# Recognition of a Spiroplasma acetyltransferase by a helical minibinder

The target is a GNAT family acetyltransferase from Spiroplasma, or possibly one domain of it. Its designed partner is a minibinder of 66 residues.

Target sequence: MEGINFRAVFNVDNKLFFDALLVRKKVFVDEQNVDITEEIDDFDDKAYHVVGYLLNEAVCCARIYSNDNKWYWGRIAVLGKYRGKKIGNKLMDFLKDFSKKELSLHEVYIHAQNYAVNFYEKNGFKKISDVYMDTNIEHVDMKLLIENED

Starting binder sequence: QEEEEEDKEIEIIMMIFLIIFGKMYKKLKKIVDESGNSEEAMLLLKDFKKIYKKIKKIFKKFAEEQ

Predicted starting complex, target first:
Amino acid sequence: MEGINFRAVFNVDNKLFFDALLVRKKVFVDEQNVDITEEIDDFDDKAYHVVGYLLNEAVCCARIYSNDNKWYWGRIAVLGKYRGKKIGNKLMDFLKDFSKKELSLHEVYIHAQNYAVNFYEKNGFKKISDVYMDTNIEHVDMKLLIENED
Amino acid sequence: QEEEEEDKEIEIIMMIFLIIFGKMYKKLKKIVDESGNSEEAMLLLKDFKKIYKKIKKIFKKFAEEQ
């Protein structure tokens, strides 16, 4: 937990994005069997990519992107051997801080898989939809209000 | 262990190639839209989309064989 360093870089032409793909590939493709050709999408080259490092090892990732005047967090993943060590919570803290301070956001959205709803609720997200099916996996939309002090 | 790491790097490179091709398609589409959709430009865009789909199938097949 201590010693984790978070960095964020915009777009895909950088080493941080390569590191994010390593984490995404291990979690979404290898573990969850997402089609390798569908894991990447058109938002990647217009997103902020976030990676958490222990020393020089990428151990978690996320991305922040805009769609239809809403801002989303997505591709949130922690490598299996680093789960249960509160790294996910540290990642949420960084994303909140980055969203507030660097992007001046008042709210963010996620398309959460239903199994992770409790984790997101503990991090301040609230459900804003009923459960729905997408690609045979239960999802729910969630929203986080980011407090800004003027 | 080294072999497993090399396979993972190859698959990441494949994902990056798909991102690059997707960006090229978007740039071509913008050029075609701005040029008034000439028949030659539309054929180029159509051919590029076909190539993109074929590369995608090749990468998917490669990943499934791993």
């Amino acid at each position: 937990m201590e010693g984790i360093n978070f960095r964020a870089v915009f777009n895909v032409d950088n080493k941080l994005f390569f590191d994010a793909l390593l984490v995404r590939k291990k979690v979404f493709v290898d573990e969850q069997n997402v089609d390798i050709t569908e894991e990447i999408d058109d938002f990647d080259d217009k997103a902020y990519h976030v990676v958490g490092y222990l020393l020089n090892e990428a151990v978690c990732c996320a991305r922040i992107y805009s769609n239809d005047n809403k801002w989303y967090w997505g591709r949130i993943a922690v490598l299996g051997k680093y789960r249960g060590k509160k790294i996910g919570n540290k990642l949420m803290d960084f994303l909140k801080d980055f969203s507030k301070k660097e992007l001046s956001l008042h709210e963010v959205y996620i398309h959460a898989q239903n199994y992770a709803v409790n984790f997101y609720e503990k991090n301040g997200f609230k459900k804003i939809s009923d459960v729905y099916m997408d690609t045979n996996i239960e999802h729910v939309d969630m929203k986080l209000l980011i407090e800004n002090e003027d | 262990q080294e072999e497993e790491e090399e396979d993972k790097e190859i698959e990441i490179i494949m994902m990056i190639f798909l991102i690059i091709f997707g960006k090229m398609y978007k740039k071509l589409k913008k050029i075609v839209d701005e040029s008034g959709n000439s028949e030659e430009a539309m054929l180029l865009l159509k051919d590029f989309k076909k190539i993109y789909k074929k590369i995608k199938k090749i990468f998917k097949k490669f990943a499934e064989e791993q």

The site on the target has a helical part, comprising Phe17, Phe18, Leu21, Leu22, Lys25, Lys26 and Asp30. Loops supply Val12 and an acid-rich stretch from Asp35 to Asp45, which also contains Ile36, Thr37 and Ile40.

No experiment stands behind the structures or binding outcomes described here; all are computed predictions. Each mutant is made from, and compared with, the best design so far, called the reference. The first reference is the starting binder, which cannot be placed on the target with confidence.

## 1. Leu18→Phe

Predicted affinity for the target is reduced after Leu18→Phe. The mutation puts an aromatic ring in place of a branched aliphatic side chain in the binder's first helix. Neither design has a dependable binding geometry, so contacts cannot explain the loss. The starting binder remains the reference.

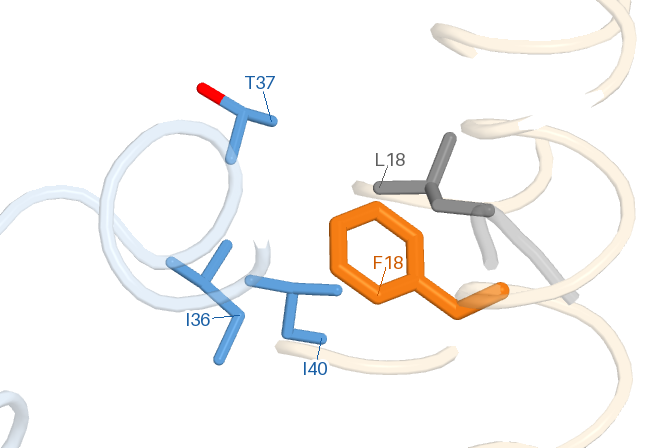
Binder Leu18→Phe with target Ile36, Thr37 and Ile40, showing the old side chain in gray, the new one in orange and target residues in blue. Only one of the repeated predictions is pictured each time, with dashes for its possible hydrogen bonds; the discussion ignores those that don't recur across predictions.

## 2. Lys8→Glu/Lys26→Arg

The Lys8→Glu/Lys26→Arg mutant's affinity is estimated to be far higher than that of the reference. A well-defined complex now appears. Binder Glu8 lies against target Leu22 and forms a salt bridge with Lys25, although it also approaches the like charge of Asp30. Further along the first helix, binder Arg26 rests on target Asp42 and pairs with both Asp42 and Asp45.

Complementary charges five turns apart plausibly fix the register of the helix, though the two contributions cannot be separated. Both mutations are carried forward.

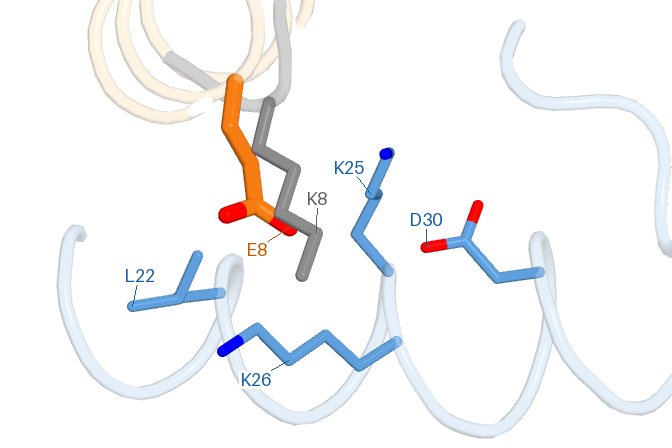
Binder Lys8→Glu with target Leu22, Lys25, Lys26 and Asp30.

## 3. Lys56→His/Ala63→Val

Lys56→His/Ala63→Val, in the second helix, is predicted to destabilize binding. Binder Lys56 touches target Thr37 and forms a salt bridge with Glu38. Histidine, shorter and mostly uncharged, hydrogen-bonds to Thr37 but loses the bridge. Binder Val63 meets target Ile36 as alanine does, while binder Glu11 loses its contact with that residue. The missing ion pair is a likely cost, but either mutation could contribute. Neither is kept.

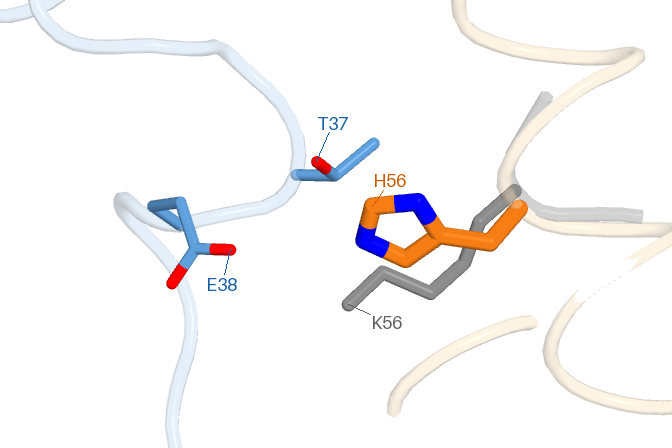
Binder Lys56→His with target Thr37 and Glu38.

## 4. Lys56→Val/Ala63→Pro

With Lys56→Val/Ala63→Pro on the binder, computed binding falls far below the reference. The mutant has no reliable placement, so new contacts cannot be read. Valine cannot reproduce the lysine's salt bridge to target Glu38, and proline, lacking a backbone amide hydrogen, may distort the helix where it meets target Ile36. The reference stands.

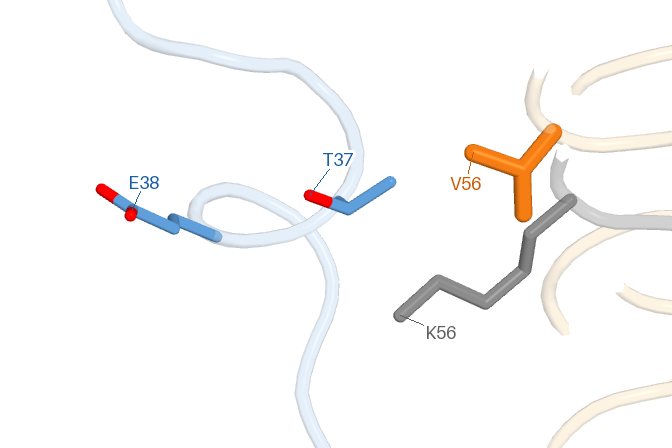
Binder Lys56→Val beside target Thr37 and Glu38.

## 5. Ile12→Val/Met15→Leu

Modelled affinity after Ile12→Val/Met15→Leu is greatly reduced. Both positions lie on the nonpolar face of the first helix. In the reference, binder Ile12 contacts target Phe18, Leu21, Leu22 and Lys25, while binder Met15 spans target Leu21, Lys25, Ile36 and Ile40.

The mutant no longer settles into a trustworthy orientation. Shortening two neighboring side chains may leave the center of the interface underfilled, and branched leucine may fit poorly where flexible methionine links the target's helix and loop. The pair is discarded.

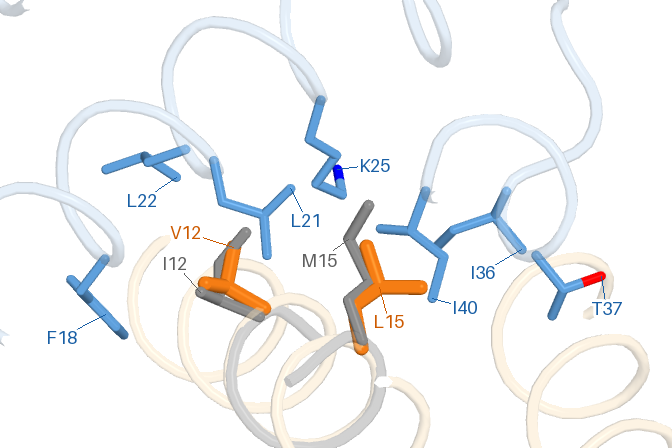
Binder Ile12→Val/Met15→Leu with target Phe18, Leu21, Leu22, Lys25, Ile36, Thr37 and Ile40.

## 6. Ile13→Pro/Ala63→Val

The estimated affinity of Ile13→Pro/Ala63→Val is close to that of the reference. In the first helix, Ile13 only grazes target Phe18, whereas proline sits against it. Binder Val63 retains the contact with target Ile36. Elsewhere, binder Asp7 gains a salt bridge to target Lys25 and replaces binder Glu8 as the acid near target Asp30. Binder Glu11 and Ile19 lose touch with target Ile36 and Val12, respectively.

These gains and losses may cancel. Since Val63 is tolerated here, histidine becomes the likelier cause of the decline in mutant 3. The reference is unchanged.

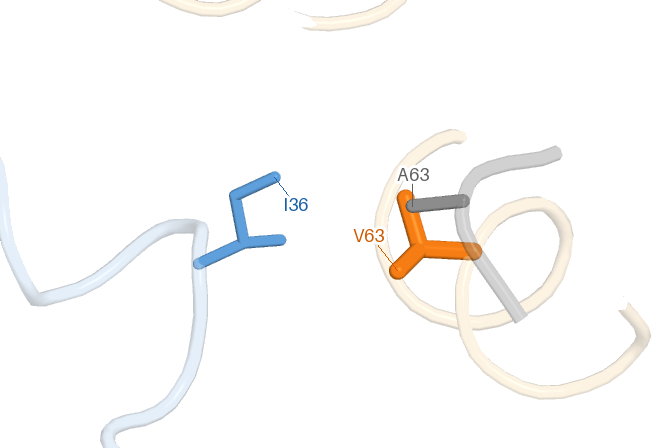
Binder Ala63→Val with target Ile36.

## 7. Ile12→Val/Lys23→Met

Ile12→Val/Lys23→Met is predicted to stabilize binding. Binder Val12 keeps target Phe18, Leu21 and Leu22 but no longer reaches Lys25. Binder Met23, also in the first helix, lies against target Asp45 as the lysine does, and no salt bridge is sacrificed. Binder Met15 gains a contact with target Glu39 and binder Ile16 one with target Phe18, while binder Glu8 leaves target Leu22.

The benefit may come from a subtle reseating of the helix, with neither mutation isolated as its cause. Valine's acceptability here also casts suspicion on Met15→Leu in mutant 5. This double mutant becomes the reference.

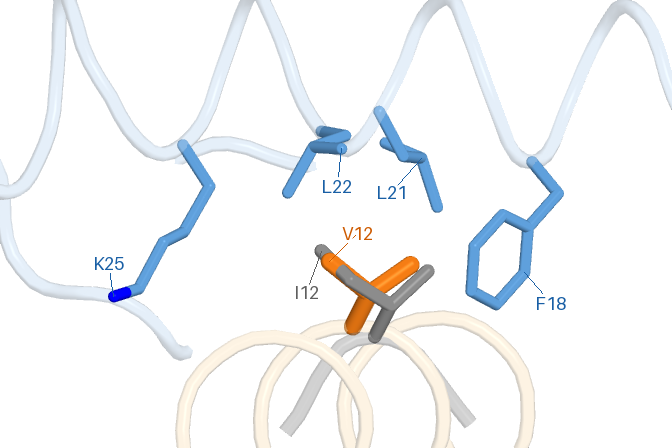
Binder Ile12→Val with target Phe18, Leu21, Leu22 and Lys25.

## 8. Ile19→Val

Ile19→Val on the binder raises predicted binding above the reference. At this first-helix position, both side chains contact target Val12, Phe17, Ile40 and Asp44, so the contacts do not explain the gain. Valine may simply fit the same space more easily, being one methylene group smaller. The mutation is retained.

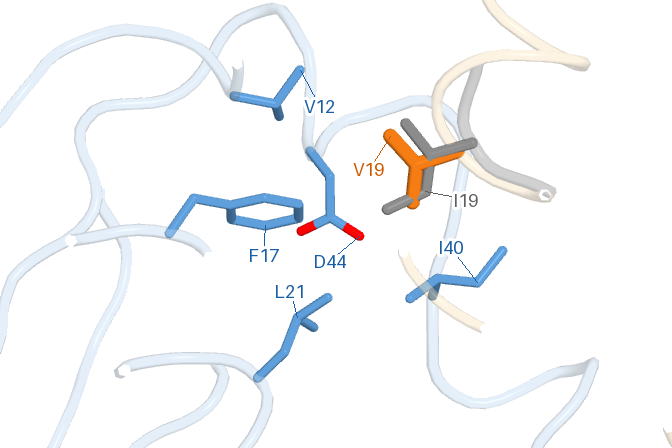
Binder Ile19→Val with target Val12, Phe17, Leu21, Ile40 and Asp44.

## 9. Arg26→Tyr

After Arg26→Tyr, expected affinity is reduced. Tyrosine still rests on target Asp42 and forms a hydrogen bond to it, but the salt bridges to Asp42 and Asp45 are gone. A neutral hydroxyl appears to be a poor substitute for a guanidinium group that engages two carboxylates. The binder keeps Arg26.

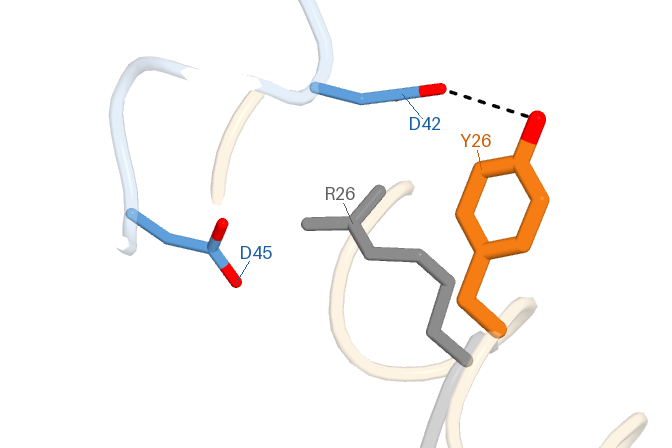
Binder Arg26→Tyr with target Asp42 and Asp45.

## 10. Lys60→Tyr

The Lys60→Tyr mutant is estimated to bind far more weakly than the reference. From the second helix, binder Lys60 lies along target Asp35 and forms a salt bridge with it. Tyrosine preserves the contact without the charge pairing, which suggests that charge is what matters beside this loop residue. Lys60 stays.

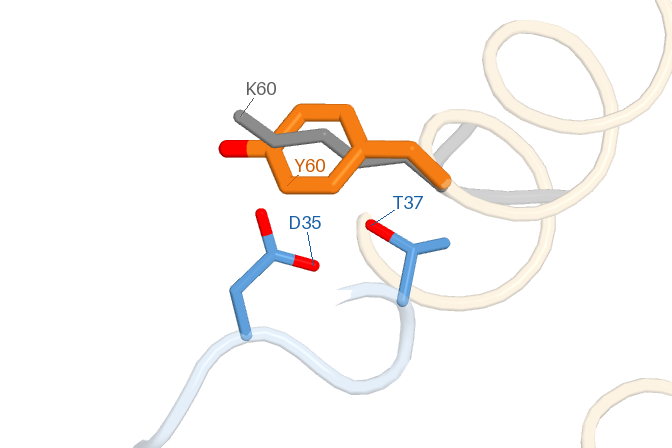
Binder Lys60→Tyr with target Asp35 and Thr37.

## 11. Ala63→Leu

For Ala63→Leu, the computed effect on binding is strongly destabilizing. Leucine touches target Ile36 just as alanine does, but on the other helix binder Leu18 loses contact with target Ile40. The longer side chain may act as a wedge, holding the target loop away from the binder in a way that the more compact valine of mutant 6 does not. Alanine is kept.

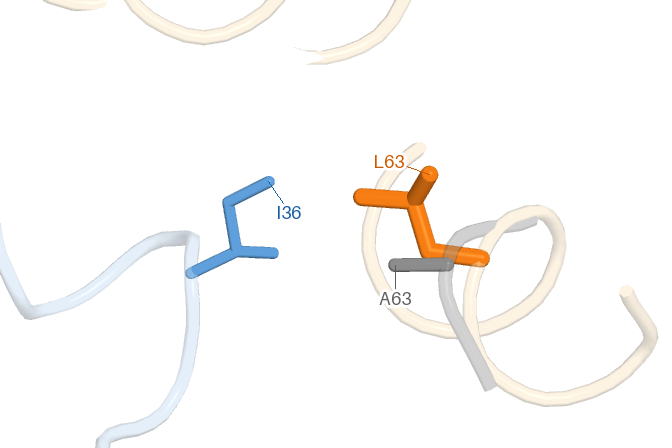
Binder Ala63→Leu with target Ile36.

## 12. Lys56→Met/Lys60→Phe

Lys56→Met/Lys60→Phe brings modelled binding down relative to the reference. The salt bridges to target Glu38 and Asp35 disappear, and the binder docks differently. Its Met56 now meets target Ile36 and Ile40, and its Phe60 meets target Leu21, Leu22, Lys25 and Ile36.

In the reference, the first helix covers much of this surface. Making the second helix more hydrophobic seems to create a competing binding face with no net benefit. Neither mutation is adopted.

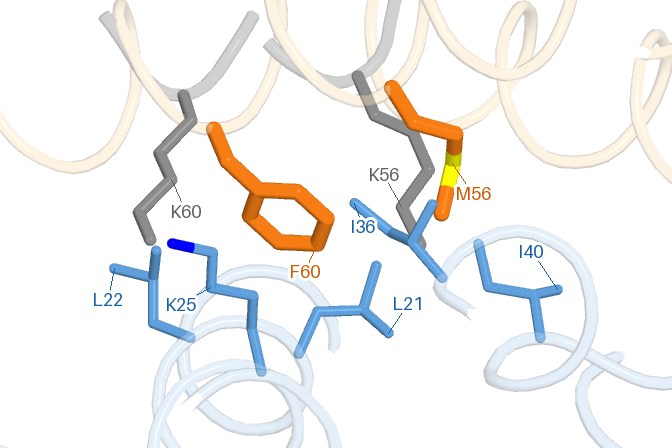
Binder Lys56→Met/Lys60→Phe with target Leu21, Leu22, Lys25, Ile36 and Ile40, the old binder superimposed on the new pose.

## 13. Gly22→Arg

Predicted affinity improves after Gly22→Arg. Glycine makes no persistent contact with the target, whereas arginine forms a salt bridge to target Asp42. It sits one turn from binder Arg26, placing a second positive charge against the acidic loop. Replacing glycine may also steady the helix. This mutant becomes the reference.

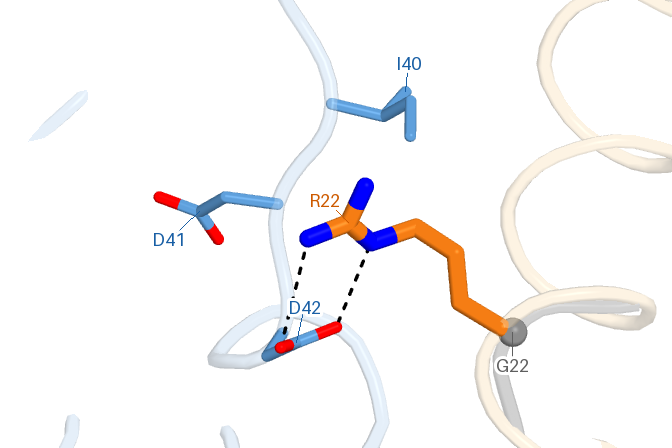
Binder Gly22→Arg with target Ile40, Asp41 and Asp42.

## 14. Asp7→Asn

The Asp7→Asn mutant's affinity is estimated to be about the same as the reference's. The mutation removes a negative charge early in the first helix, but neither side chain engages the target consistently, which probably accounts for the lack of effect. Asp7 remains in the binder.

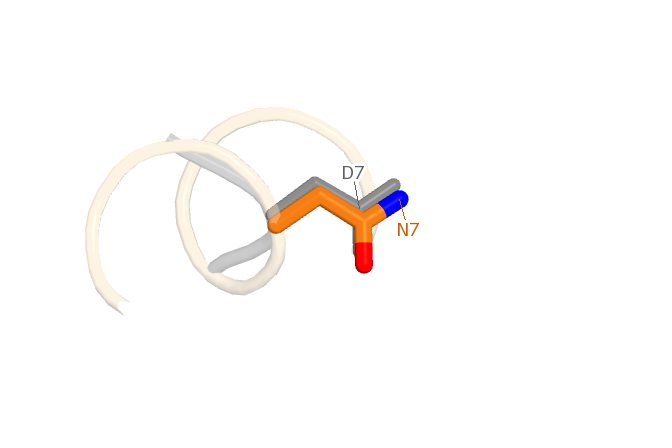
Binder Asp7→Asn, with no target residue near enough to be drawn.

## 15. Leu18→Phe

In the current background, Leu18→Phe is predicted to destabilize binding. Both side chains contact target Thr37 and Ile40, but the second helix's contacts shift. Binder Phe59 gains target Ile36 and Thr37, binder Lys60 trades its packing against target Asp35 for Thr37, and binder Ala63 loses target Ile36.

The larger ring may disturb how the target loop sits against the two helices. The outcome agrees with mutant 1, and leucine is retained.

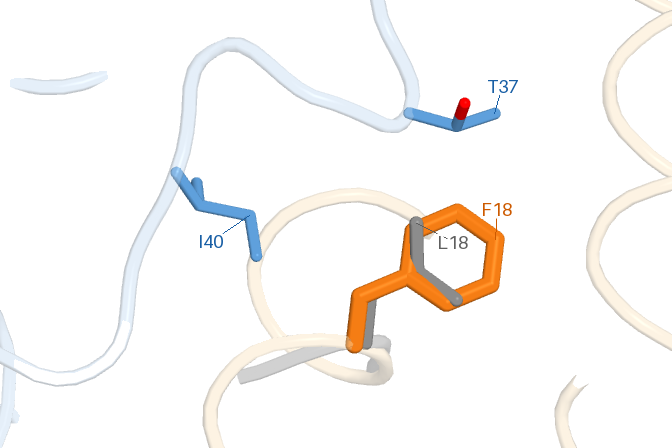
Binder Leu18→Phe with target Thr37 and Ile40.

## 16. Arg22→Val/Phe59→Tyr

With Arg22→Val/Phe59→Tyr, computed binding drops steeply from the reference, and the geometry of the complex becomes uncertain. Valine cannot maintain the salt bridge to target Asp42 and favors helices less than arginine does. Binder Phe59, in the second helix, only brushes target Thr37, so an added hydroxyl might instead upset the binder's own packing. The two effects cannot be told apart, and neither mutation is kept.

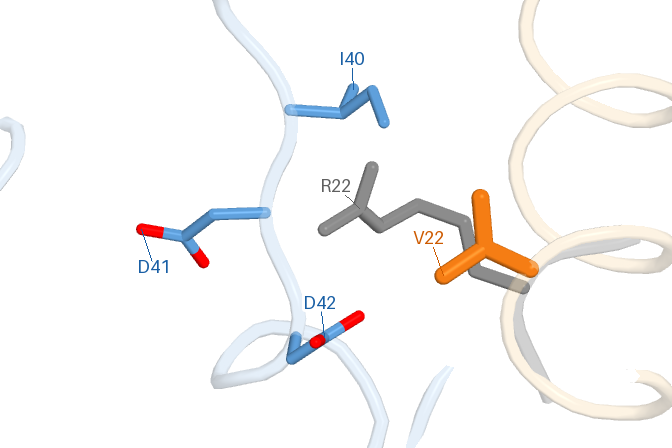
Binder Arg22→Val with target Ile40, Asp41 and Asp42, the mutant superimposed on the earlier design's pose.

## The resulting interface

The best design is mutant 13, which carries Lys8→Glu/Ile12→Val/Ile19→Val/Gly22→Arg/Lys23→Met/Lys26→Arg. It is predicted to bind far better than the starting binder, and its interface is modelled with confidence.

Final binder sequence: QEEEEEDEEIEVIMMIFLVIFRMMYRKLKKIVDESGNSEEAMLLLKDFKKIYKKIKKIFKKFAEEQ

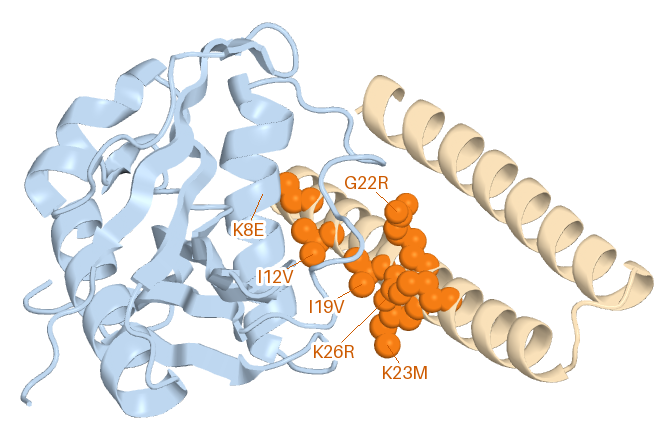
The final complex, with the target in pale blue, the binder in pale orange and side chains that differ from the start as orange spheres.

The predictions favor a first helix with an aliphatic center. Binder Val12, Met15, Ile16, Leu18 and Val19 cover the surface formed by target Phe17, Phe18, Leu21, Leu22, Ile36 and Ile40. Fit appears to count for more than bulk: valine is preferred to isoleucine at binder position 19, leucine to phenylalanine at 18, and methionine is probably worth preserving at 15.

Around this center, the predictions favor complementary charges. Binder Glu8 and Glu11 pair with target Lys25, and binder Arg22 and Arg26 face the patch formed by target Asp42 and Asp45. On the second helix, Lys56 and Lys60 pair with target Glu38 and Asp35, respectively, while a small residue at binder position 63 suits target Ile36. Single mutations support the positive charges at positions 22, 26 and 60; the evidence at 8 and 56 comes only from double mutants.

The changes to avoid, by these predictions, are neutral replacements for the salt-bridging lysines and arginines, bulky side chains at binder positions 18 and 63, and a hydrophobic patch on the second helix that could compete with the first.